The starting design was a 63-residue helical minibinder that sat with its first and third helices against a putative pre-16S rRNA nuclease from Gammaproteobacteria. Every structure and every effect on binding described here was computed, not measured.

Target sequence: MKHEVYIAFDYGLKKTGVAIAQSITKTASPLLSLKMNNGEPDWEDIDSIFENFKPNCAIFGMPKKQINEANSLAKRINNFSSKIEKRYEISIRFINEHLTSKIAKDKLKEQRQEGILLRQIKKGQIDSMAATIILQEWMNREEE

Starting binder: SIELAKLFMKKQKELLEEAKKESFNEAARKILKKVLEEVKDDEEAKAEFKKQLEELAKAYKAQ

The binder's Ser1 made a backbone hydrogen bond with the target's Leu31. Along helix 1, Ile2, Ala5, Lys6 and Met9 gathered around the target's Phe53, while Gln12, Lys13 and Leu16 met the target loop carrying Ile24, Thr25 and Thr27. Helix 3 lay against the same loop and the strand after it, and reached the target's Gln125 and Gln136.

## Round 1: Ile2→Val

Ile2→Val was worth a look because it was predicted to impair binding. At the start of helix 1, the isoleucine had rested against the target's Leu31, Leu32, Asn52 and Phe53. With valine, the binder could not be placed reliably. One carbon shorter, valine may have been unable to span this largely hydrophobic patch. The starting sequence remained the working design.

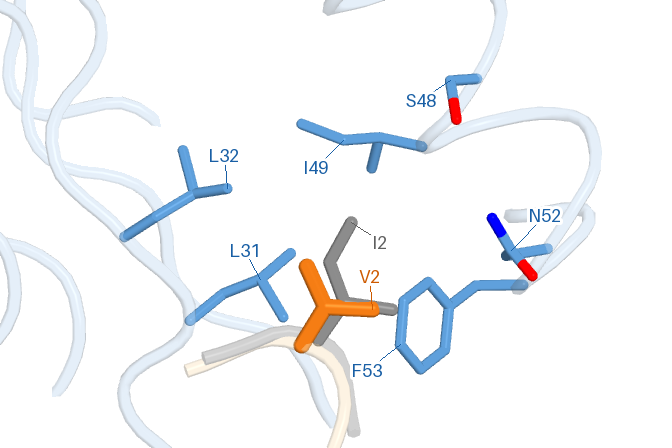
Ile2→Val near the target's Leu31, Leu32, Asn52 and Phe53, with the old side chain gray, the new one orange and target residues blue. Here and below, any dashes link polar atoms that lie close in one sampled model; the discussion ignores those that don't recur across predictions.

## Round 2: Lys51→Arg

Modeling suggested that, upon Lys51→Arg, the binder gained affinity. The lysine in helix 3 had only grazed the target's Met129. Arginine lay against that methionine and hydrogen-bonded to the backbone of the target's Ala28. Its longer reach and flat guanidinium group probably let it do both at once. The swap was carried forward.

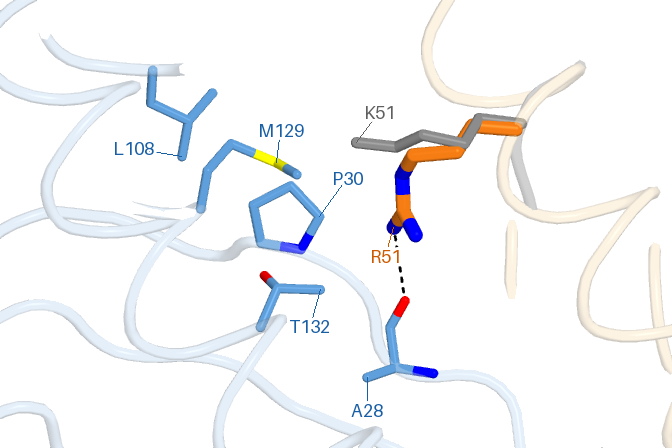
Lys51→Arg with the target's Ala28, Pro30 and Met129.

## Round 3: Gln52→Phe

Under Gln52→Phe, predicted binding was far worse. This helix 3 glutamine had contacted the target's Thr27 and Ser29, hydrogen-bonding to the serine. The variant had no convincing bound arrangement. A phenyl ring cannot replace that bond and was probably too bulky for these small polar neighbors, so Gln52 stayed.

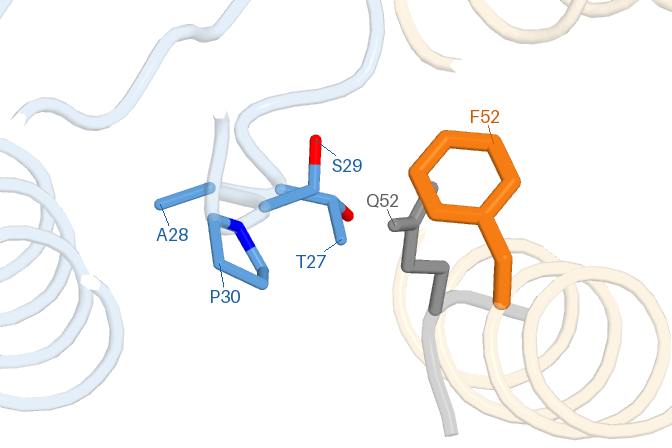
Gln52→Phe beside the target's Thr27 and Ser29.

## Round 4: Gln12→Asp

With Gln12→Asp, the binder was expected to bind far less avidly. The glutamine had extended from helix 1 to the target's Thr25 and Thr27, and with aspartate the binder's placement became uncertain. The shorter side chain may have fallen short of the loop while bringing an uncompensated charge into the interface. The swap was dropped.

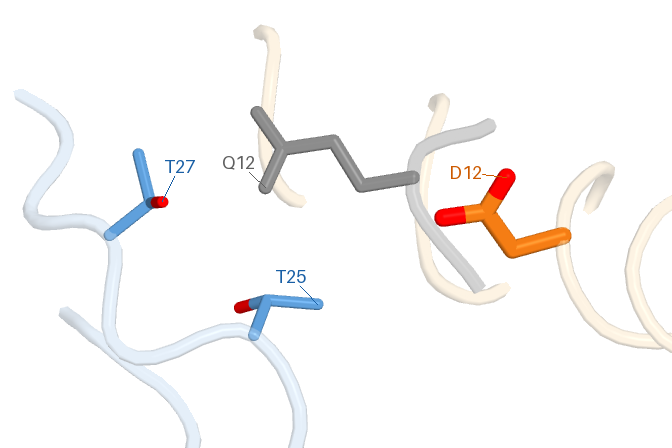
Gln12→Asp, overlaid on the earlier design's pose, with the target's Thr25 and Thr27.

## Round 5: Ala5→Gly and Leu16→Val

Ala5→Gly and Leu16→Val together probably left the binder holding on far more tightly, by the prediction. Both trimmed helix 1. Ala5 had leaned on the target's Phe53, whereas glycine only skimmed Phe53 and Leu31. Valine likewise kept little of the leucine's contact with the target's Thr25.

Elsewhere, the binder's Gln12 gained hydrogen bonds to the target's Thr25 and Ser29, Ile2 traded the target's Leu31 for Ile49, and Lys13 lost the target's Gln22. Less bulk may have let the helix settle more favorably, though neither swap could be credited alone. Both entered the working design.

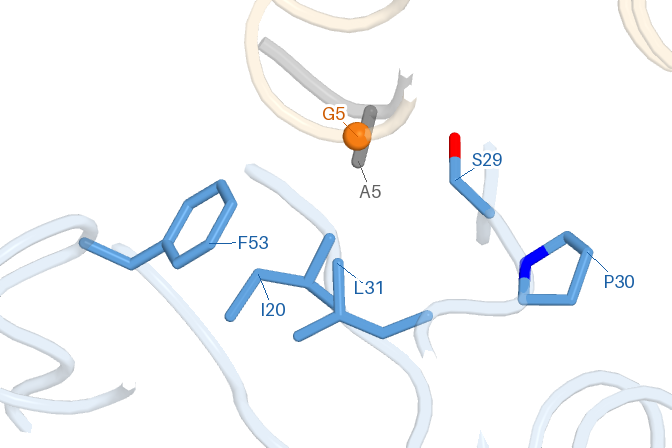
Ala5→Gly with the target's Leu31 and Phe53.

## Round 6: Ile2→Ser and Glu55→Leu

Ile2→Ser with Glu55→Leu merited a look because the pair severely impaired modeled binding. Ile2 had been nestled against the target's Ile49, Asn52 and Phe53, and Glu55, in helix 3, against the target's Gln136. No dependable complex emerged. Losing the hydrophobic side chain at position 2 was a plausible cause, given round 1, but the leucine's share could not be separated out. Neither swap was kept.

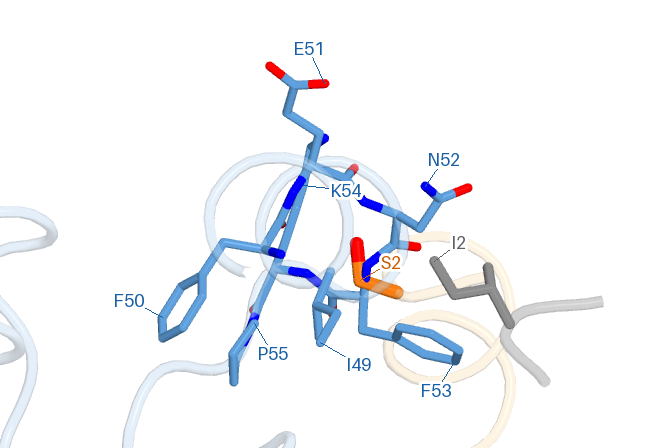
Ile2→Ser, overlaid on the earlier design's pose, with the target's Ile49, Asn52 and Phe53.

## Round 7: Lys13→Asn and Gln52→Trp

Upon Lys13→Asn and Gln52→Trp, modeling suggested a large loss of affinity. Lys13 had touched the target's Ile24, while Gln52 had met the target's Thr27 and hydrogen-bonded to Ser29. The variant found no clear seat. Tryptophan may have repeated the trouble phenylalanine had at position 52, although the shorter asparagine could also have contributed. Both were discarded.

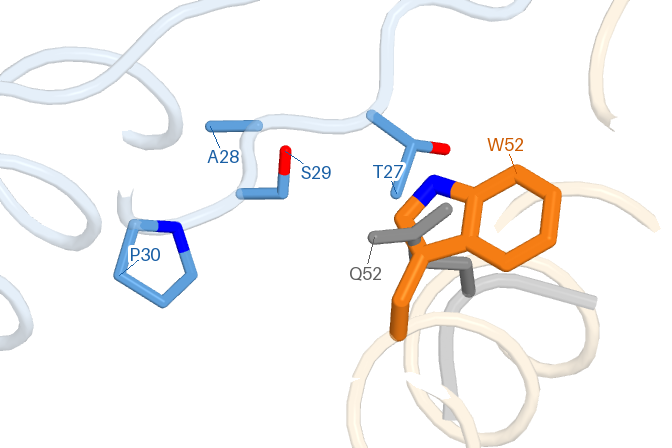
Gln52→Trp beside the target's Thr27 and Ser29.

## Round 8: Ala59→Arg

Under Ala59→Arg, computed binding was essentially unaffected. Near the end of helix 3, alanine had scarcely reached the target's Thr25 and Lys26. Arginine hydrogen-bonded to the target's Asn140 and the Lys26 backbone, and formed a salt bridge with its Glu143. The binder's Glu55 also picked up the target's Thr27. However, the arginine lay against the positively charged Lys26, and that repulsion, with the cost of ordering a long side chain, may have offset the gains. Ala59 stayed.

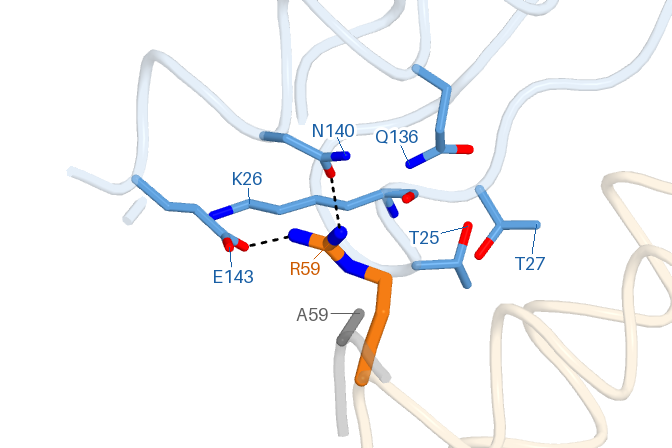
Ala59→Arg with the target's Lys26, Asn140 and Glu143.

## Round 9: Glu44→Asn

With Glu44→Asn, the binder was predicted to bind much as before. Both side chains hydrogen-bonded from helix 3 to the target's Gln125, though only glutamate also packed against it. Neither the charge nor the extra length seemed to matter much, and the working design kept Glu44.

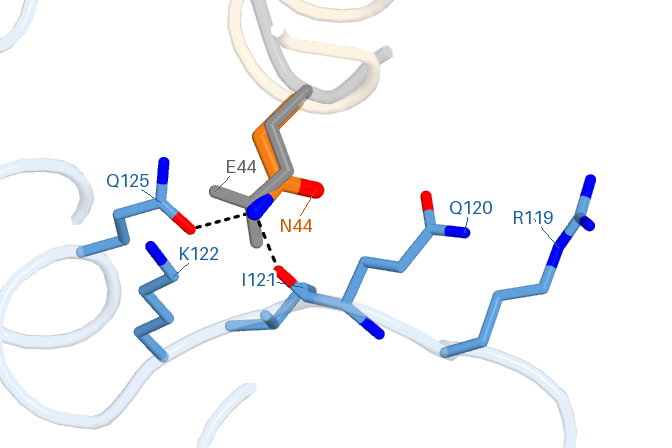
Glu44→Asn near the target's Lys122 and Gln125.

## Round 10: Ala27→Glu and Arg51→Lys

Ala27→Glu and Arg51→Lys probably left the binder much less tightly bound, as modeled. The binder's Ala27, in helix 2, had no consistent contact with the target, whereas Arg51 had held the target's Ala28 backbone and Met129. The variant could not be positioned with confidence. Undoing round 2 likely explained part of the loss, and the glutamate may have disturbed the binder's own fold, but it was never tried alone. Neither swap was retained.

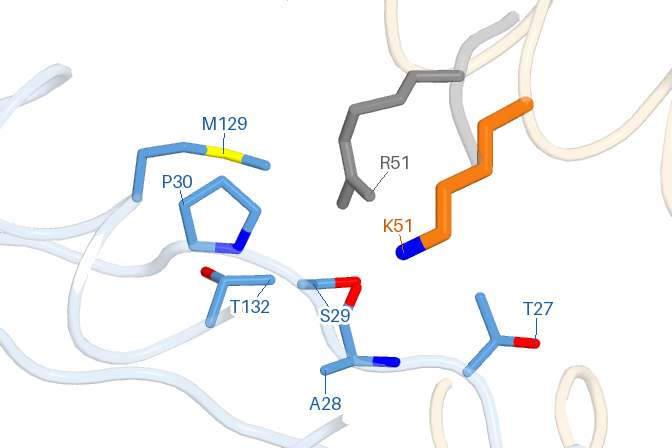
Arg51→Lys, overlaid on the earlier design's pose, with the target's Ala28 and Met129.

## Round 11: Gln12→Ser

Gln12→Ser deserved a look because it greatly weakened predicted binding. Glutamine had hydrogen-bonded to the target's Thr25 and Ser29 and rested on Thr27, but serine only brushed the target's Gln22 and Thr25. The binder's Val16 gained contact with the target's Ile24 and Thr25, while helix 3 lost contacts with the target's Thr27 and Gln136. Serine was apparently too short to bridge the loop, and Gln12 stayed.

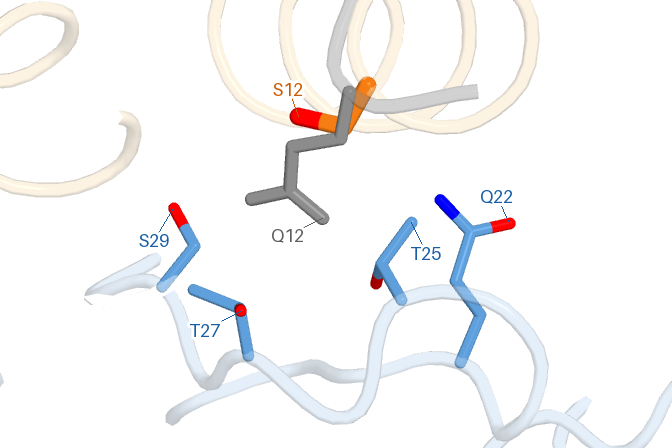
Gln12→Ser with the target's Gln22, Thr25, Thr27 and Ser29.

## Round 12: Lys13→Leu

Modeling indicated that, upon Lys13→Leu, the binder gained affinity. Lysine had contacted the target's Ile24, and leucine fitted against both Ile24 and Gln22. Next door in helix 1, Gln12 exchanged its hydrogen bond to the target's Ser29 for one to Gln22. A branched hydrocarbon probably suited the isoleucine better than a flexible, charged side chain did. Leu13 joined the working design.

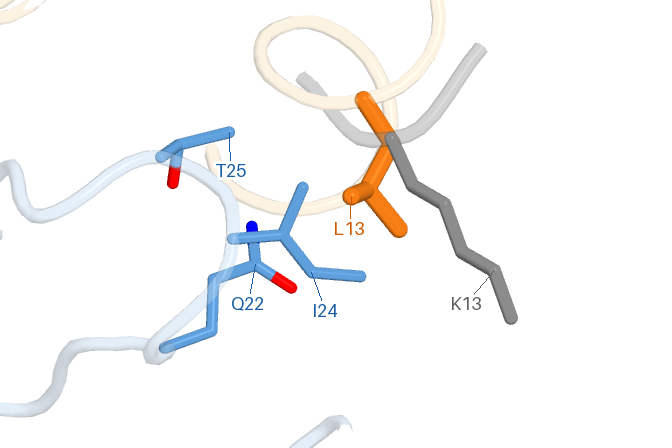
Lys13→Leu beside the target's Gln22 and Ile24.

## Round 13: Val16→Asn

Under Val16→Asn, predicted binding hardly changed. Asparagine made fuller contact with the target's Thr25 than valine had. In helix 3, Glu55 gained a hydrogen bond to the target's Gln136, and Leu56 gained packing and a backbone hydrogen bond with the target's Thr27, but Gln52 lost its packing against the target's Ser29. The added contacts brought no evident benefit, and Val16 remained.

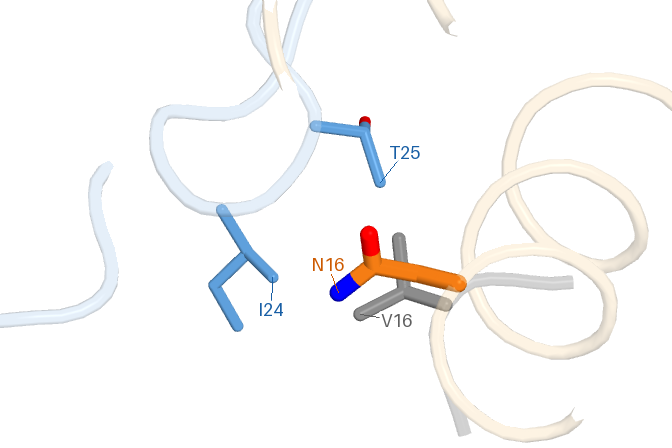
Val16→Asn with the target's Ile24 and Thr25.

## Round 14: Gln12→Thr

With Gln12→Thr, the binder was expected to bind much less avidly. Glutamine had been hydrogen-bonding to the target's Gln22, Thr25 and the backbone of Thr27, and threonine hardly reached the first two. The binder's Leu13 and Glu55 also lost the target's Gln22 and Gln136, respectively. As with aspartate and serine, polarity without length appeared insufficient. The swap was dropped.

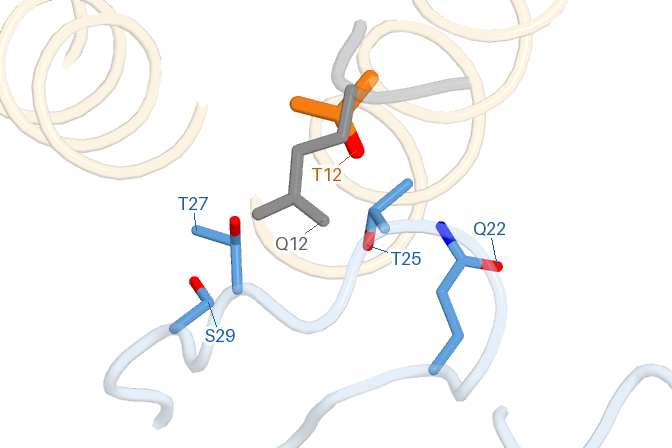
Gln12→Thr with the target's Gln22, Thr25 and Thr27.

## Round 15: Gly5→Leu

Gly5→Leu probably left the binder with a far looser hold, according to the model. Glycine had sat just within reach of the target's Leu31 and Phe53, and the leucine variant gave no trustworthy pose. Since even alanine had been large enough to meet Phe53, leucine may have wedged helix 1 away from the surface. Gly5 stayed.

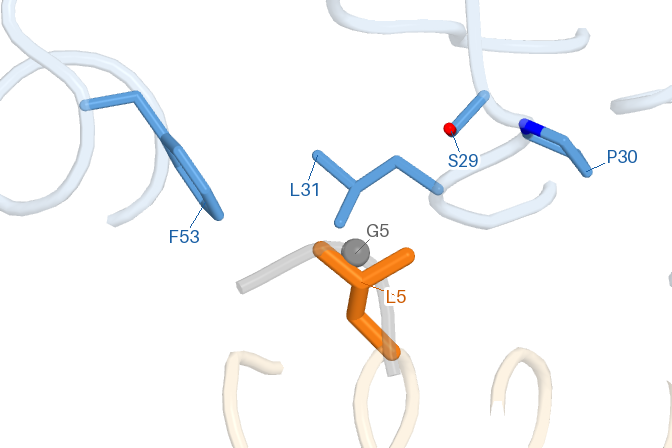
Gly5→Leu near the target's Leu31 and Phe53.

## Round 16: Ala47→Gln

Ala47→Gln was worth noting because it scarcely moved computed binding. Alanine, in helix 3, had touched the target's Gln111. Glutamine made no lasting contact, while the binder's Leu56 gained a backbone hydrogen bond with the target's Thr27. The alanine's contact seemed dispensable, but the working design went unchanged.

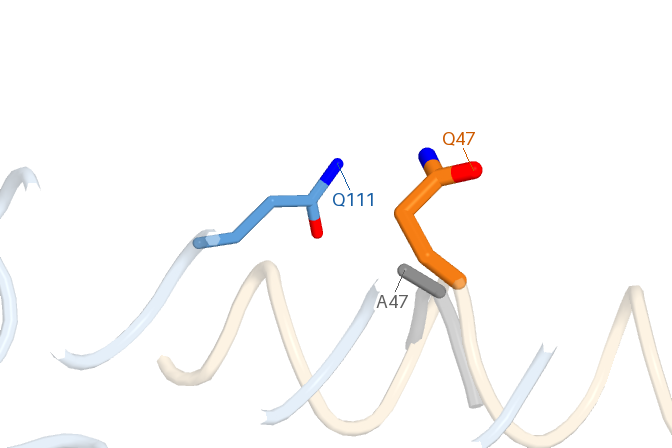
Ala47→Gln with the target's Gln111.

## Round 17: Met9→Thr

Modeling suggested that, upon Met9→Thr, the binder lost a great deal of affinity. Methionine had stretched from helix 1 across the target's Ile20, Gln22 and Phe53, with a backbone hydrogen bond to Gln22. The variant had no well-defined position on the target. Short, β-branched threonine probably left that space unfilled and may also have weakened the helix. Met9 was retained.

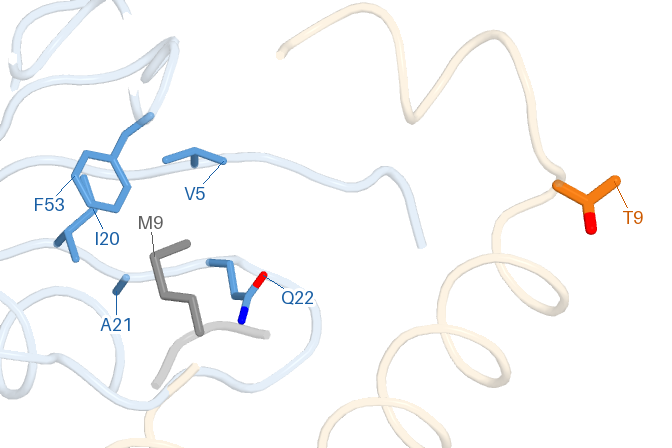
Met9→Thr, overlaid on the earlier design's pose, with the target's Ile20, Gln22 and Phe53.

## The final design and what the target favored

The best design of the series carried Ala5→Gly, Lys13→Leu, Leu16→Val and Lys51→Arg. It was predicted to bind far better than the start, with a confidently modeled interface.

Final binder: SIELGKLFMKKQLELVEEAKKESFNEAARKILKKVLEEVKDDEEAKAEFKRQLEELAKAYKAQ

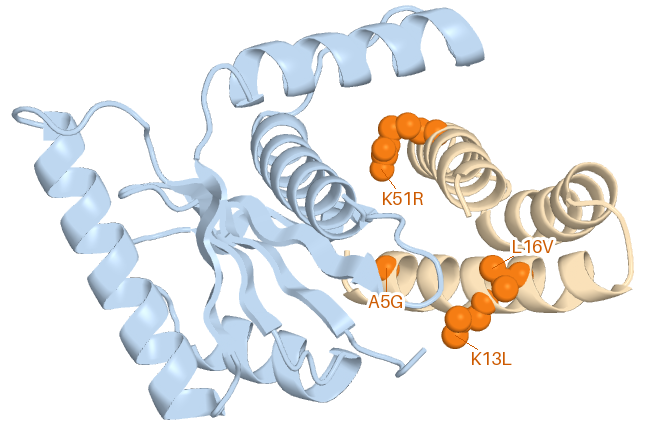
The final complex, with the target pale blue, the binder pale orange and the side chains that differ from the start as orange spheres.

On helix 1, the predictions favored sizable hydrophobic side chains, with Ile2 and Met9 around the target's Phe53 and Leu13 against its Ile24. Position 5 did best small, although glycine's gain was seen only together with Val16. Position 12 called for glutamine, whose amide could reach into the target's threonine-bearing loop.

On helix 3, they favored Arg51, linking the target's Ala28 backbone and Met129, and Gln52, hydrogen-bonded to its Ser29. Binder positions 16, 44, 47 and 59 tolerated the single swaps tried, and added hydrogen bonds there did not ensure a gain. The changes to avoid, on these predictions, were shorter side chains at binder positions 2, 9 and 12, bulk at position 5, and an aromatic ring at position 52.